The target is an HPr domain-containing protein from Halobacillus, and the sequence used here may cover just one domain of it. The site considered is a mostly helical surface with both hydrophobic and polar side chains.

Target sequence: MNQLSSYQITLNRPLKTNQIMKVYKTISKNGCDLYLHQNQLIADAGHLPKLLSFFLFMNKEESFVMIIDGECVDDVYDEIKGEWQDHIAESTCRRKYNEDMVENETSILV

The binder is a nanobody, a single antibody domain with three variable loops, CDR1 to CDR3.

Starting sequence: QVQLVESGGGLVQAGGSLRLSCAASGSLSNILALGWYRQAPGKQRELVAAIITGLPPGYADSVKGRFTISRDNAKNTVYLQMNSLKPGDTAVYYCNLLRYDGDESYEYWGQGTQVTVSS

This is the structural model for those sequences.
């Protein structure tokens, strides 16, 4: 069952390299797509250099958006959140769509 | 299996410049990132600048416009050009190399080189 979920995340301190790498490893293992977005910064987490660059260049005083798309959304989110632990100041689900909800829309908010 | 050797540290007056070098040797396949960290007495180690494979260099806000990271692939050496130095830049500077083999990431550190900026 495909889902598309969007999470708004604020960090209280920068992620370590291994915490950033967890994103890449987790989606590689589970086969979901994951995208990161902050203002003009956009990263497909399937591209390791872009993933690393996102976290190096992001504005740490602002939230960013994490979008997970596939059949494994909750598992991917839980693994990432578990790895990031106390580096997360706040994490909230913004949107959650399943396949039926997307098919009835001309556009969706993420 | 990766060795990093820093050089170029020293004592310099405020407003001065230094150029740090980090020569890498050993098993240098699959380098994901190269960077410089620093640690001042009583403070945590912090990333100053990094080169991530396939991406432009990034800098900490505290050094933007003053420091420049660069790499010479032929020599397997990364540099940190440090201009307009301030007493707050006083720290031990460490070279860092990150490899990723598709499964594991590996971090390597140099021994550090002292930079002291007098007022």
């Amino acid at each position: 069952m495909n889902q598309l979920s969007s999470y708004q995340i604020t960090l209280n301190r920068p992620l370590k390299t291994n915490q950033i790498m967890k994103v890449y490893k987790t989606i590689s293992k589970n086969g979901c797509d994951l995208y990161l977005h902050q203002n003009q910064l956009i990263a497909d987490a399937g591209h390791l250099p872009k993933l690393l660059s996102f976290f190096l260049f992001m504005n740490k005083e602002e939230s960013f958006v994490m979008i997970i798309d596939g059949e494994c959304v909750d598992d991917v989110y839980d693994e990432i959140k578990g790895e990031w632990q106390d580096h997360i100041a706040e994490s909230t689900c913004r949107r959650k769509y399943n396949e039926d909800m997307v098919e009835n829309e001309t556009s969706i908010l993420v | 299996q990766v060795q990093l050797v820093e050089s170029g540290g020293g004592l310099v007056q405020a407003g001065g410049s230094l150029r740090l070098s980090c020569a890498a040797s050993g098993s240098l396949s699959n380098i994901l990132a190269l960077g410089w960290y620093r640690q001042a007495p009583g403070k945590q180690r912090e990333l100053v600048a990094a080169i991530i494979t396939g991406l432009p260099p990034g800098y900490a806000d505290s050094v933007k416009g003053r420091f420049t990271i660069s790499r010479d692939n032929a020599k397997n050496t990364v540099y940190l050009q440090m201009n307009s130095l301030k007493p707050g830049d006083t720290a031990v500077y460490y070279c860092n190399l990150l490899r990723y083999d598709g499964d594991e990431s590996y971090e390597y550190w140099g021994q550090g080189t002292q930079v002291t900026v007098s007022s």

Residues are numbered sequentially along each chain, not by an antibody scheme. On the target, the site takes in the loop residue Pro14 and two helical stretches, one bearing Thr17, Asn18, Met21, Tyr24 and Lys25, the other Leu48, Pro49, Lys50, Leu52, Ser53, Leu56 and Phe57.

All structures and effects on binding are computed estimates, and none has been checked by experiment. Each variant is made from, and compared with, the best design so far, called the template. The first template is the starting design, which the model cannot place reliably on the target.

## Variant 1: S29F

The binder's Ser29, in CDR1, has no assignable target partner and becomes a bulky phenylalanine. The variant ranks about level with the template, and its placement is still uncertain. Ser29 stays.

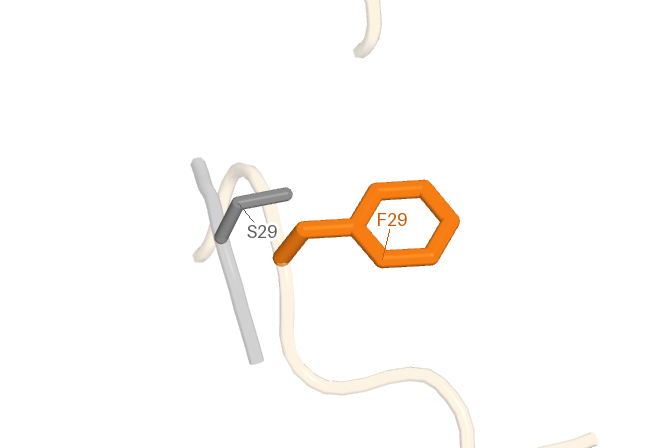
S29F is shown with no target residue near enough to draw; close-ups color the old side chain gray, the new one orange and target residues blue. Here and below, any dashes link polar atoms that lie close in one sampled model; some don't hold up in repeat predictions, and the text doesn't count them.

## Variant 2: I52W

In CDR2, the branched Ile52, whose contacts are unknown, gives way to the much larger tryptophan. This scores below the template. Bulk may be the problem, but there is no dependable complex in which to check.

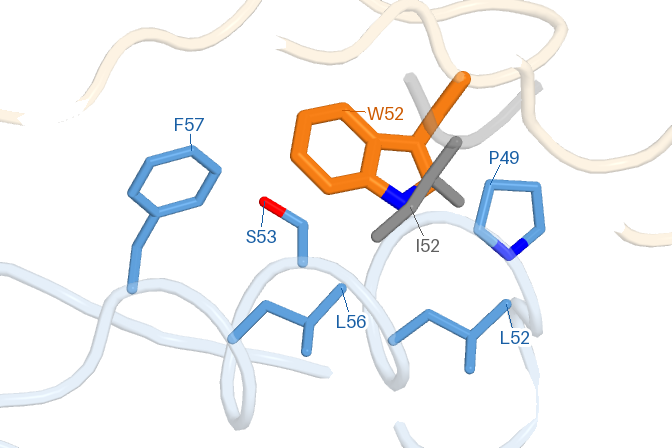
I52W is shown with target Pro49, Leu52, Ser53, Leu56 and Phe57.

## Variant 3: Y100W

Tryptophan replaces Tyr100 in CDR3, enlarging the aromatic side chain and removing its hydroxyl. By the model, binding is about as likely as before. No clear interface emerges, and the tyrosine is kept.

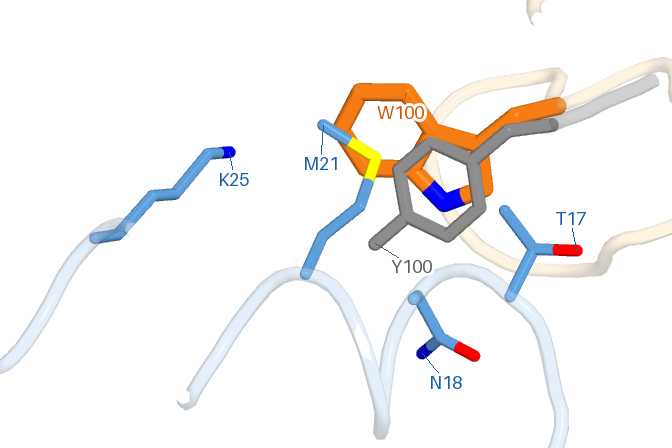
Y100W is overlaid on the variant's pose, near target Thr17, Asn18, Met21 and Lys25.

## Variant 4: E107R

Replacing Glu107 with arginine turns a negative charge in CDR3 positive. The variant ranks lower. With neither design reliably placed, the drop cannot be traced to a particular charge pair.

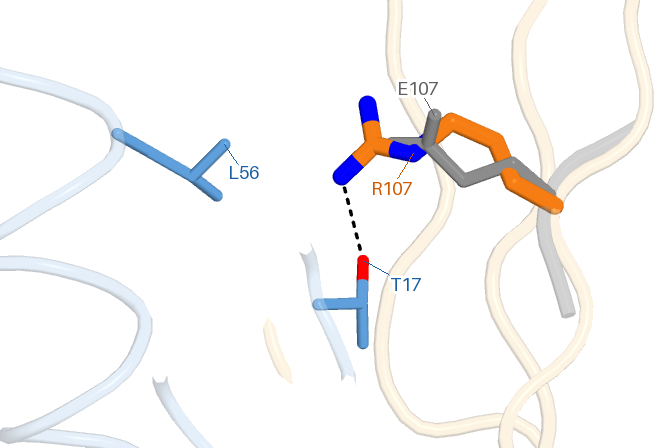
E107R is overlaid on the variant's pose, beside target Thr17 and Leu56.

## Variant 5: D103Y

Another CDR3 acid, Asp103, becomes a neutral, aromatic tyrosine. The ranking is essentially unchanged, the binding position remains unresolved, and the replacement is not adopted.

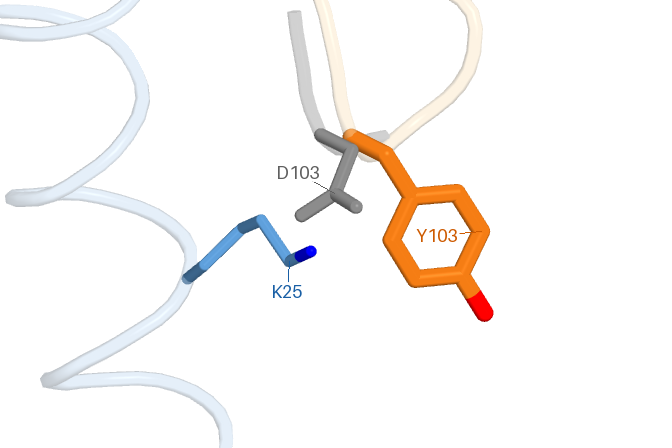
D103Y is overlaid on the variant's pose, next to target Lys25.

## Variant 6: P56A+Y100R+E107I

CDR2 trades the rigid Pro56 for alanine, while in CDR3 Tyr100 becomes arginine and Glu107 becomes isoleucine. Together they make the nanobody less likely to bind, by the model. The complex is still uncertain, and no single replacement can be blamed.

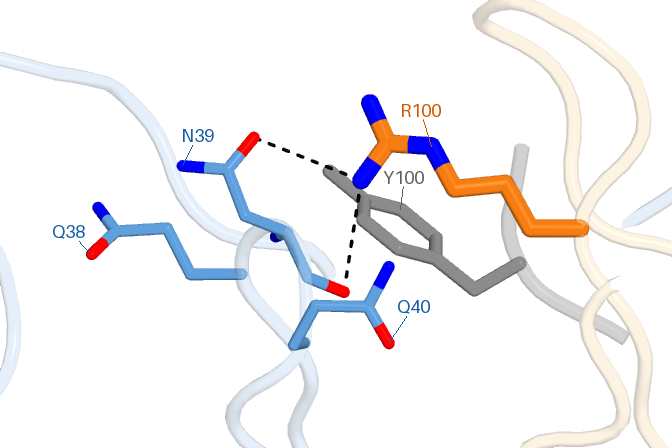
Y100R is overlaid on the variant's pose, with target Gln38, Asn39 and Gln40.

## Variant 7: L32I

Leu32 in CDR1 becomes isoleucine, which is similarly hydrophobic but branches closer to the backbone. The two designs score about alike, neither with a settled interface, and leucine remains.

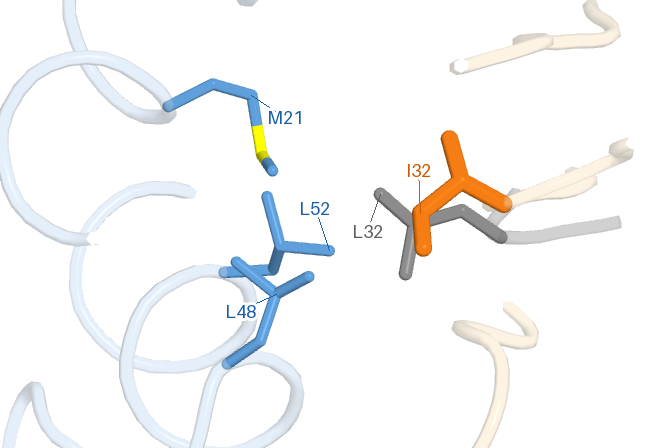
L32I appears with target Met21, Leu48 and Leu52.

## Variant 8: Y100K

The ring of the binder's Tyr100 is exchanged for a flexible, positive lysine. This variant ranks lower. Since tryptophan is tolerated here, the position may prefer an aromatic side chain, though no trustworthy contacts support that inference.

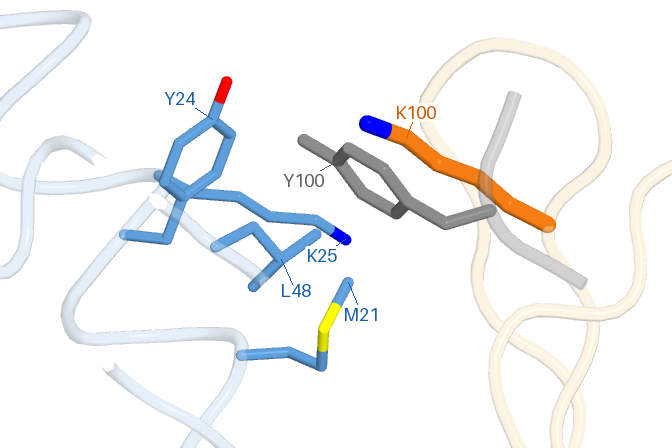
Y100K appears with target Met21, Tyr24, Lys25 and Leu48.

## Variant 9: L32F+I52Y+G58R

Three binder residues grow: Leu32 and Ile52 become aromatic, and Gly58 in CDR2 becomes arginine. The combination scores below the template. Its placement is too doubtful to explain why.

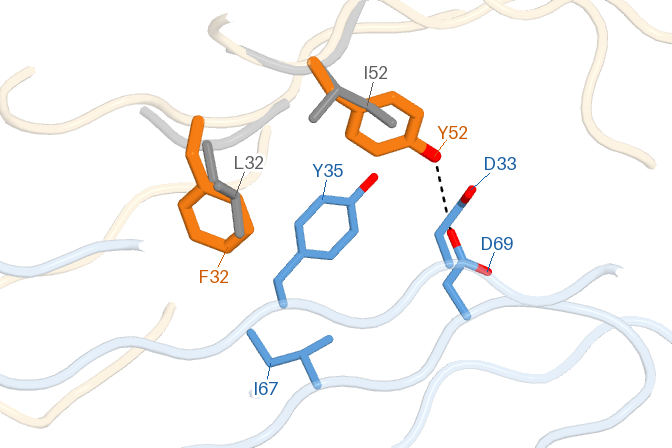
I52Y and L32F are overlaid on the variant's pose, with target Asp33, Tyr35, Ile67 and Asp69.

## Variant 10: L98E

Leu98 in CDR3, with no established partner, becomes a negatively charged glutamate. The variant ranks far higher and becomes the template.

The nanobody now has a defined position, in which Glu98 lies against target Thr17 and hydrogen bonds to it. A carboxylate can accept a hydrogen bond where a leucine side chain cannot, which may help settle this version of CDR3. That need not mean the position always requires an acid.

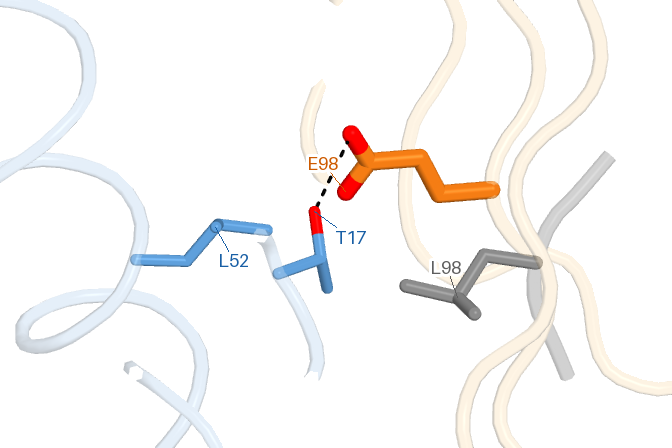
L98E is shown beside target Thr17 and Leu52.

## Variant 11: D103R

Arginine replaces the binder's Asp103, which forms a backbone hydrogen bond with target Lys25. By the model, the variant is far less likely to bind, and the defined interface is lost. Arginine could in principle keep a backbone bond, so a likelier cause is the positive charge brought near the lysine.

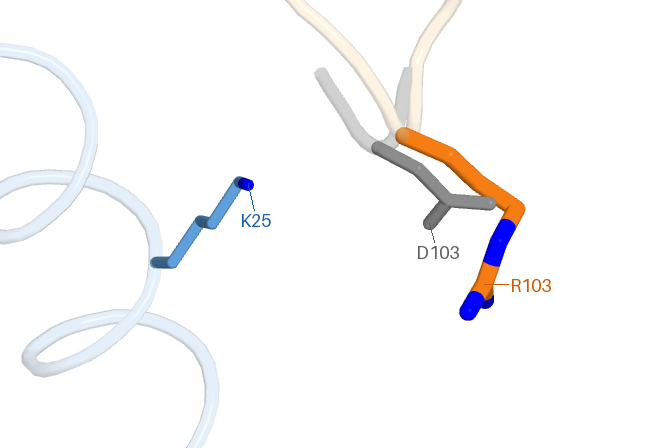
D103R is laid onto the template's pose, next to target Lys25.

## Variant 12: I52Y

The binder's Ile52 rests against target Pro49, Leu52, Ser53 and Leu56. With tyrosine in its place, the design scores far below the template and can no longer be positioned reliably. This largely hydrophobic patch seems to suit a compact aliphatic side chain better than a large ring, in keeping with the earlier tryptophan result.

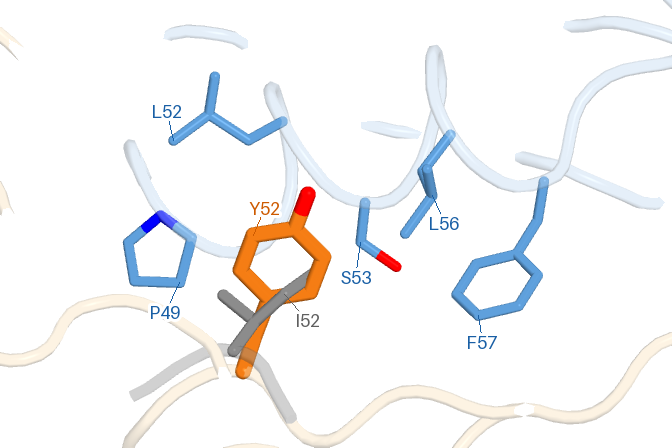
I52Y is shown among target Pro49, Leu52, Ser53, Leu56 and Phe57.

## Variant 13: T53I

Thr53 in CDR2, which only grazes target Pro49, becomes isoleucine. This ranks higher, so the template now carries both Glu98 and Ile53.

The new side chain also just brushes Pro49, and the contacts do not explain the gain. Added hydrophobicity with the same branching near the backbone is one possible reason.

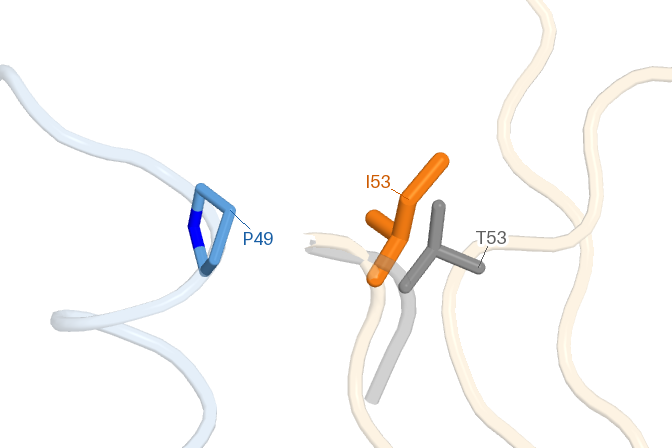
T53I is shown next to target Pro49.

## Variant 14: Y100F

The binder's Tyr100 lies against target Met21, Lys25 and Leu48, and phenylalanine removes only its hydroxyl. The variant scores far below the template.

Phe100 holds no consistent contact with the target, and binder Leu32 loses target Met21. Elsewhere, binder Asp103 comes to rest on target Lys25, and binder Ser105 gains a backbone hydrogen bond with target Asn18. The loop appears to shift, suggesting that the hydroxyl helps seat the ring, although no hydrogen bond from it to the target is identified.

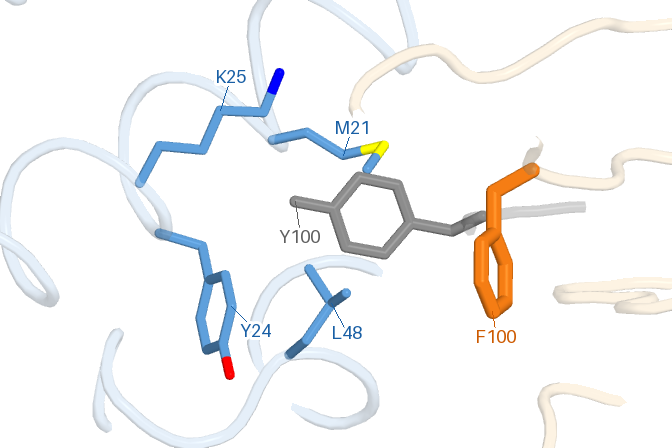
Y100F appears with target Met21, Tyr24, Lys25 and Leu48.

## Variant 15: D103P

Proline takes the place of binder Asp103, the residue with a backbone hydrogen bond to target Lys25. Binding becomes far less likely, by the model, and no dependable complex remains. Proline restricts the backbone, lacks an amide hydrogen and removes the negative charge, any of which could unsettle this part of CDR3.

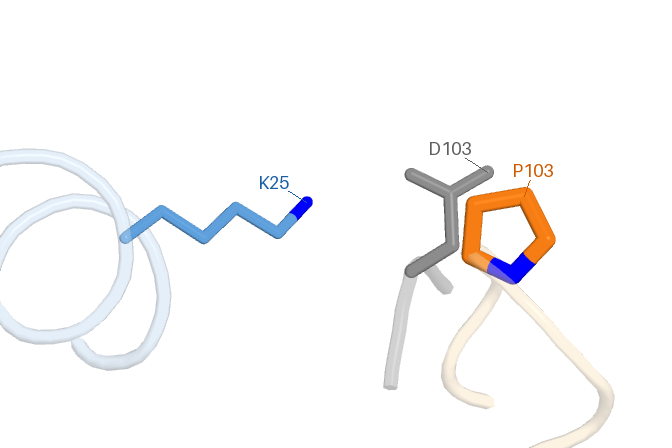
D103P is laid onto the template's pose, beside target Lys25.

## Variant 16: S105D

Ser105 in CDR3, in light contact with target Thr17, Asn18 and Met21, becomes aspartate. The design ranks far lower, and serine stays.

Asp105 sits against target Met21, but binder Leu32 loses target Met21 and Leu48, and binder Tyr100 also loses Met21. In this template, the aspartate seems to make its contact at the expense of more valuable hydrophobic packing.

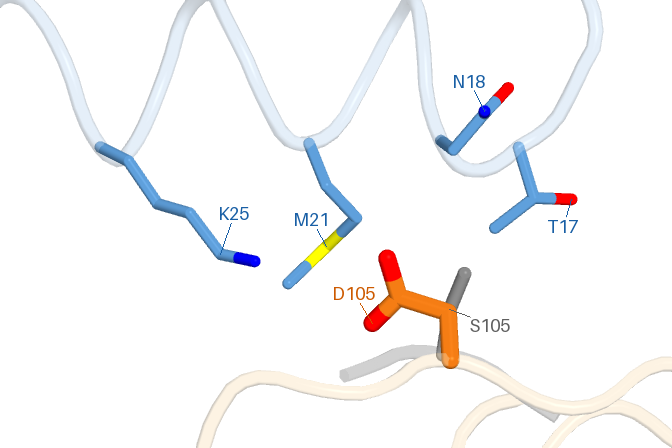
S105D is shown with target Thr17, Asn18, Met21 and Lys25.

## Variant 17: S29F

Phenylalanine again replaces binder Ser29, which has no persistent target contact in the current template. The variant scores below the template. Phe29 finds no partner either, so contacts offer no explanation, though an unburied hydrophobic ring may be a liability.

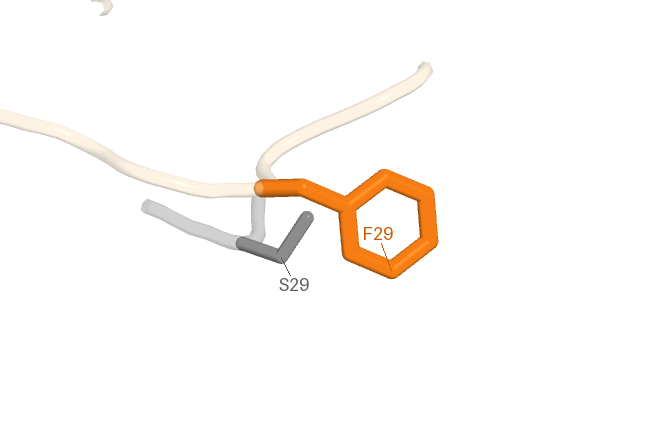
S29F is shown with no target residue close enough to include.

## Variant 18: E98L+E104D+S105D

Three CDR3 residues change together. Glu98, which touches and hydrogen bonds to target Thr17, returns to leucine. Glu104, with no stable target contact, shortens to aspartate, and Ser105, which skims target Thr17, Asn18 and Met21, also becomes aspartate. The variant scores far above the template and takes its place.

Leu98 nestles against target Thr17 and Leu52, while binder Glu107 now supplies a hydrogen bond to Thr17. Asp104 just reaches target Lys25, and Asp105 rests on target Met21 and forms a salt bridge with Lys25.

The loop plausibly benefits from adding a hydrophobic contact and a charge pair while Thr17 keeps a polar partner. No one replacement can take the credit. S105D alone ranks far lower, and E98L undoes an earlier large gain, so their effects appear to depend on the surrounding residues.

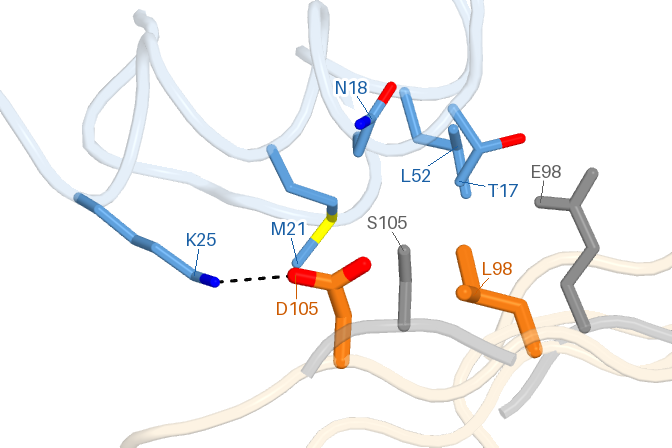
S105D and E98L appear with target Thr17, Asn18, Met21, Lys25 and Leu52.

## Variant 19: I52T+G58P+D105E

Binder Ile52, in contact with target Pro49, Leu52 and Ser53, becomes threonine. Binder Gly58, at the edge of target Phe57, becomes proline, and binder Asp105, which meets target Met21 and pairs with Lys25, lengthens to glutamate. By the model, this design is far less likely to bind, and it is set aside.

The nanobody loses its defined position. Threonine offers less hydrophobic surface, proline may strain CDR2, and glutamate may misalign the salt bridge, but these possibilities cannot be separated.

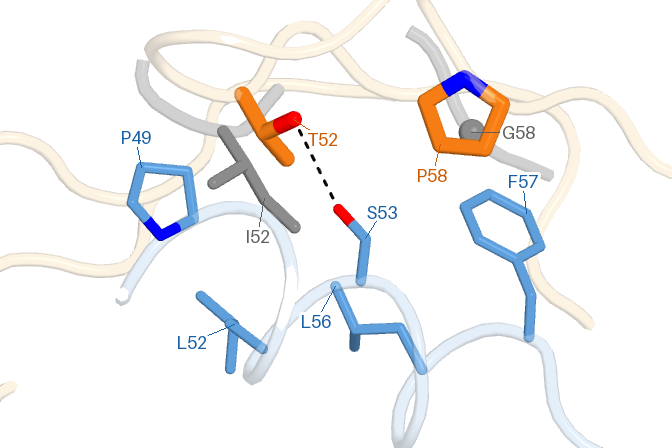
I52T and G58P are shown with target Pro49, Leu52, Ser53, Leu56 and Phe57.

## The final design and what the target favors

The best design is variant 18, which ranks far higher than the start and has a confidently predicted interface. Because position 98 has returned to leucine, its net change is T53I+E104D+S105D.

Final sequence: QVQLVESGGGLVQAGGSLRLSCAASGSLSNILALGWYRQAPGKQRELVAAIIIGLPPGYADSVKGRFTISRDNAKNTVYLQMNSLKPGDTAVYYCNLLRYDGDDDYEYWGQGTQVTVSS

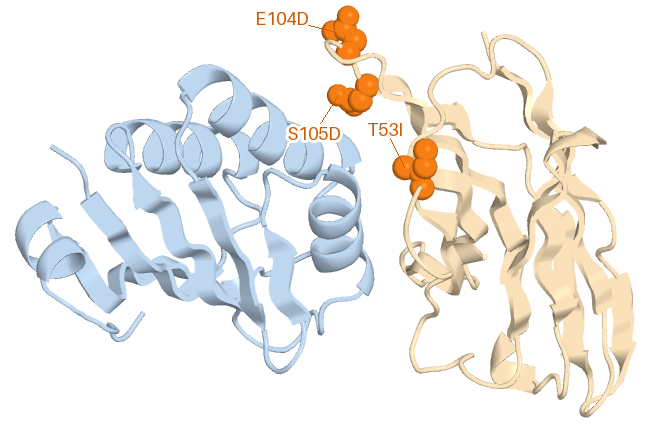
The whole final complex is shown with the target pale blue, the binder pale orange and the side chains that differ from the start as orange spheres.

The predictions favor aliphatic side chains over the target's hydrophobic surface. Binder Leu32 covers target Met21, Leu48 and Leu52, and binder Ile52 covers target Pro49, Leu52 and Ser53. Around them, binder Leu55 meets target Pro49 and Lys50, while the nanobody's framework Leu47 meets target Leu56 and shares Phe57 with binder Ala50. Those three binder positions are never varied, so their roles rest on modeled contacts alone. Isoleucine is preferred to threonine at binder position 53, despite little contact.

In CDR3, the predictions favor tyrosine at 100, against target Met21, Tyr24 and Leu48, with acidic side chains nearby: Asp105 for target Lys25 and Glu107 for target Thr17. The binder's Leu98, Asp104 and Asp105 are favored as a set and are best carried together.

The changes to avoid in the binder, by the model, are large rings at 52, phenylalanine or lysine at 100, arginine or proline at 103, arginine at 107 and phenylalanine at 29. Overall, the predictions favor closely fitting hydrophobic side chains alongside a CDR3 that keeps its tyrosine and its negative charge.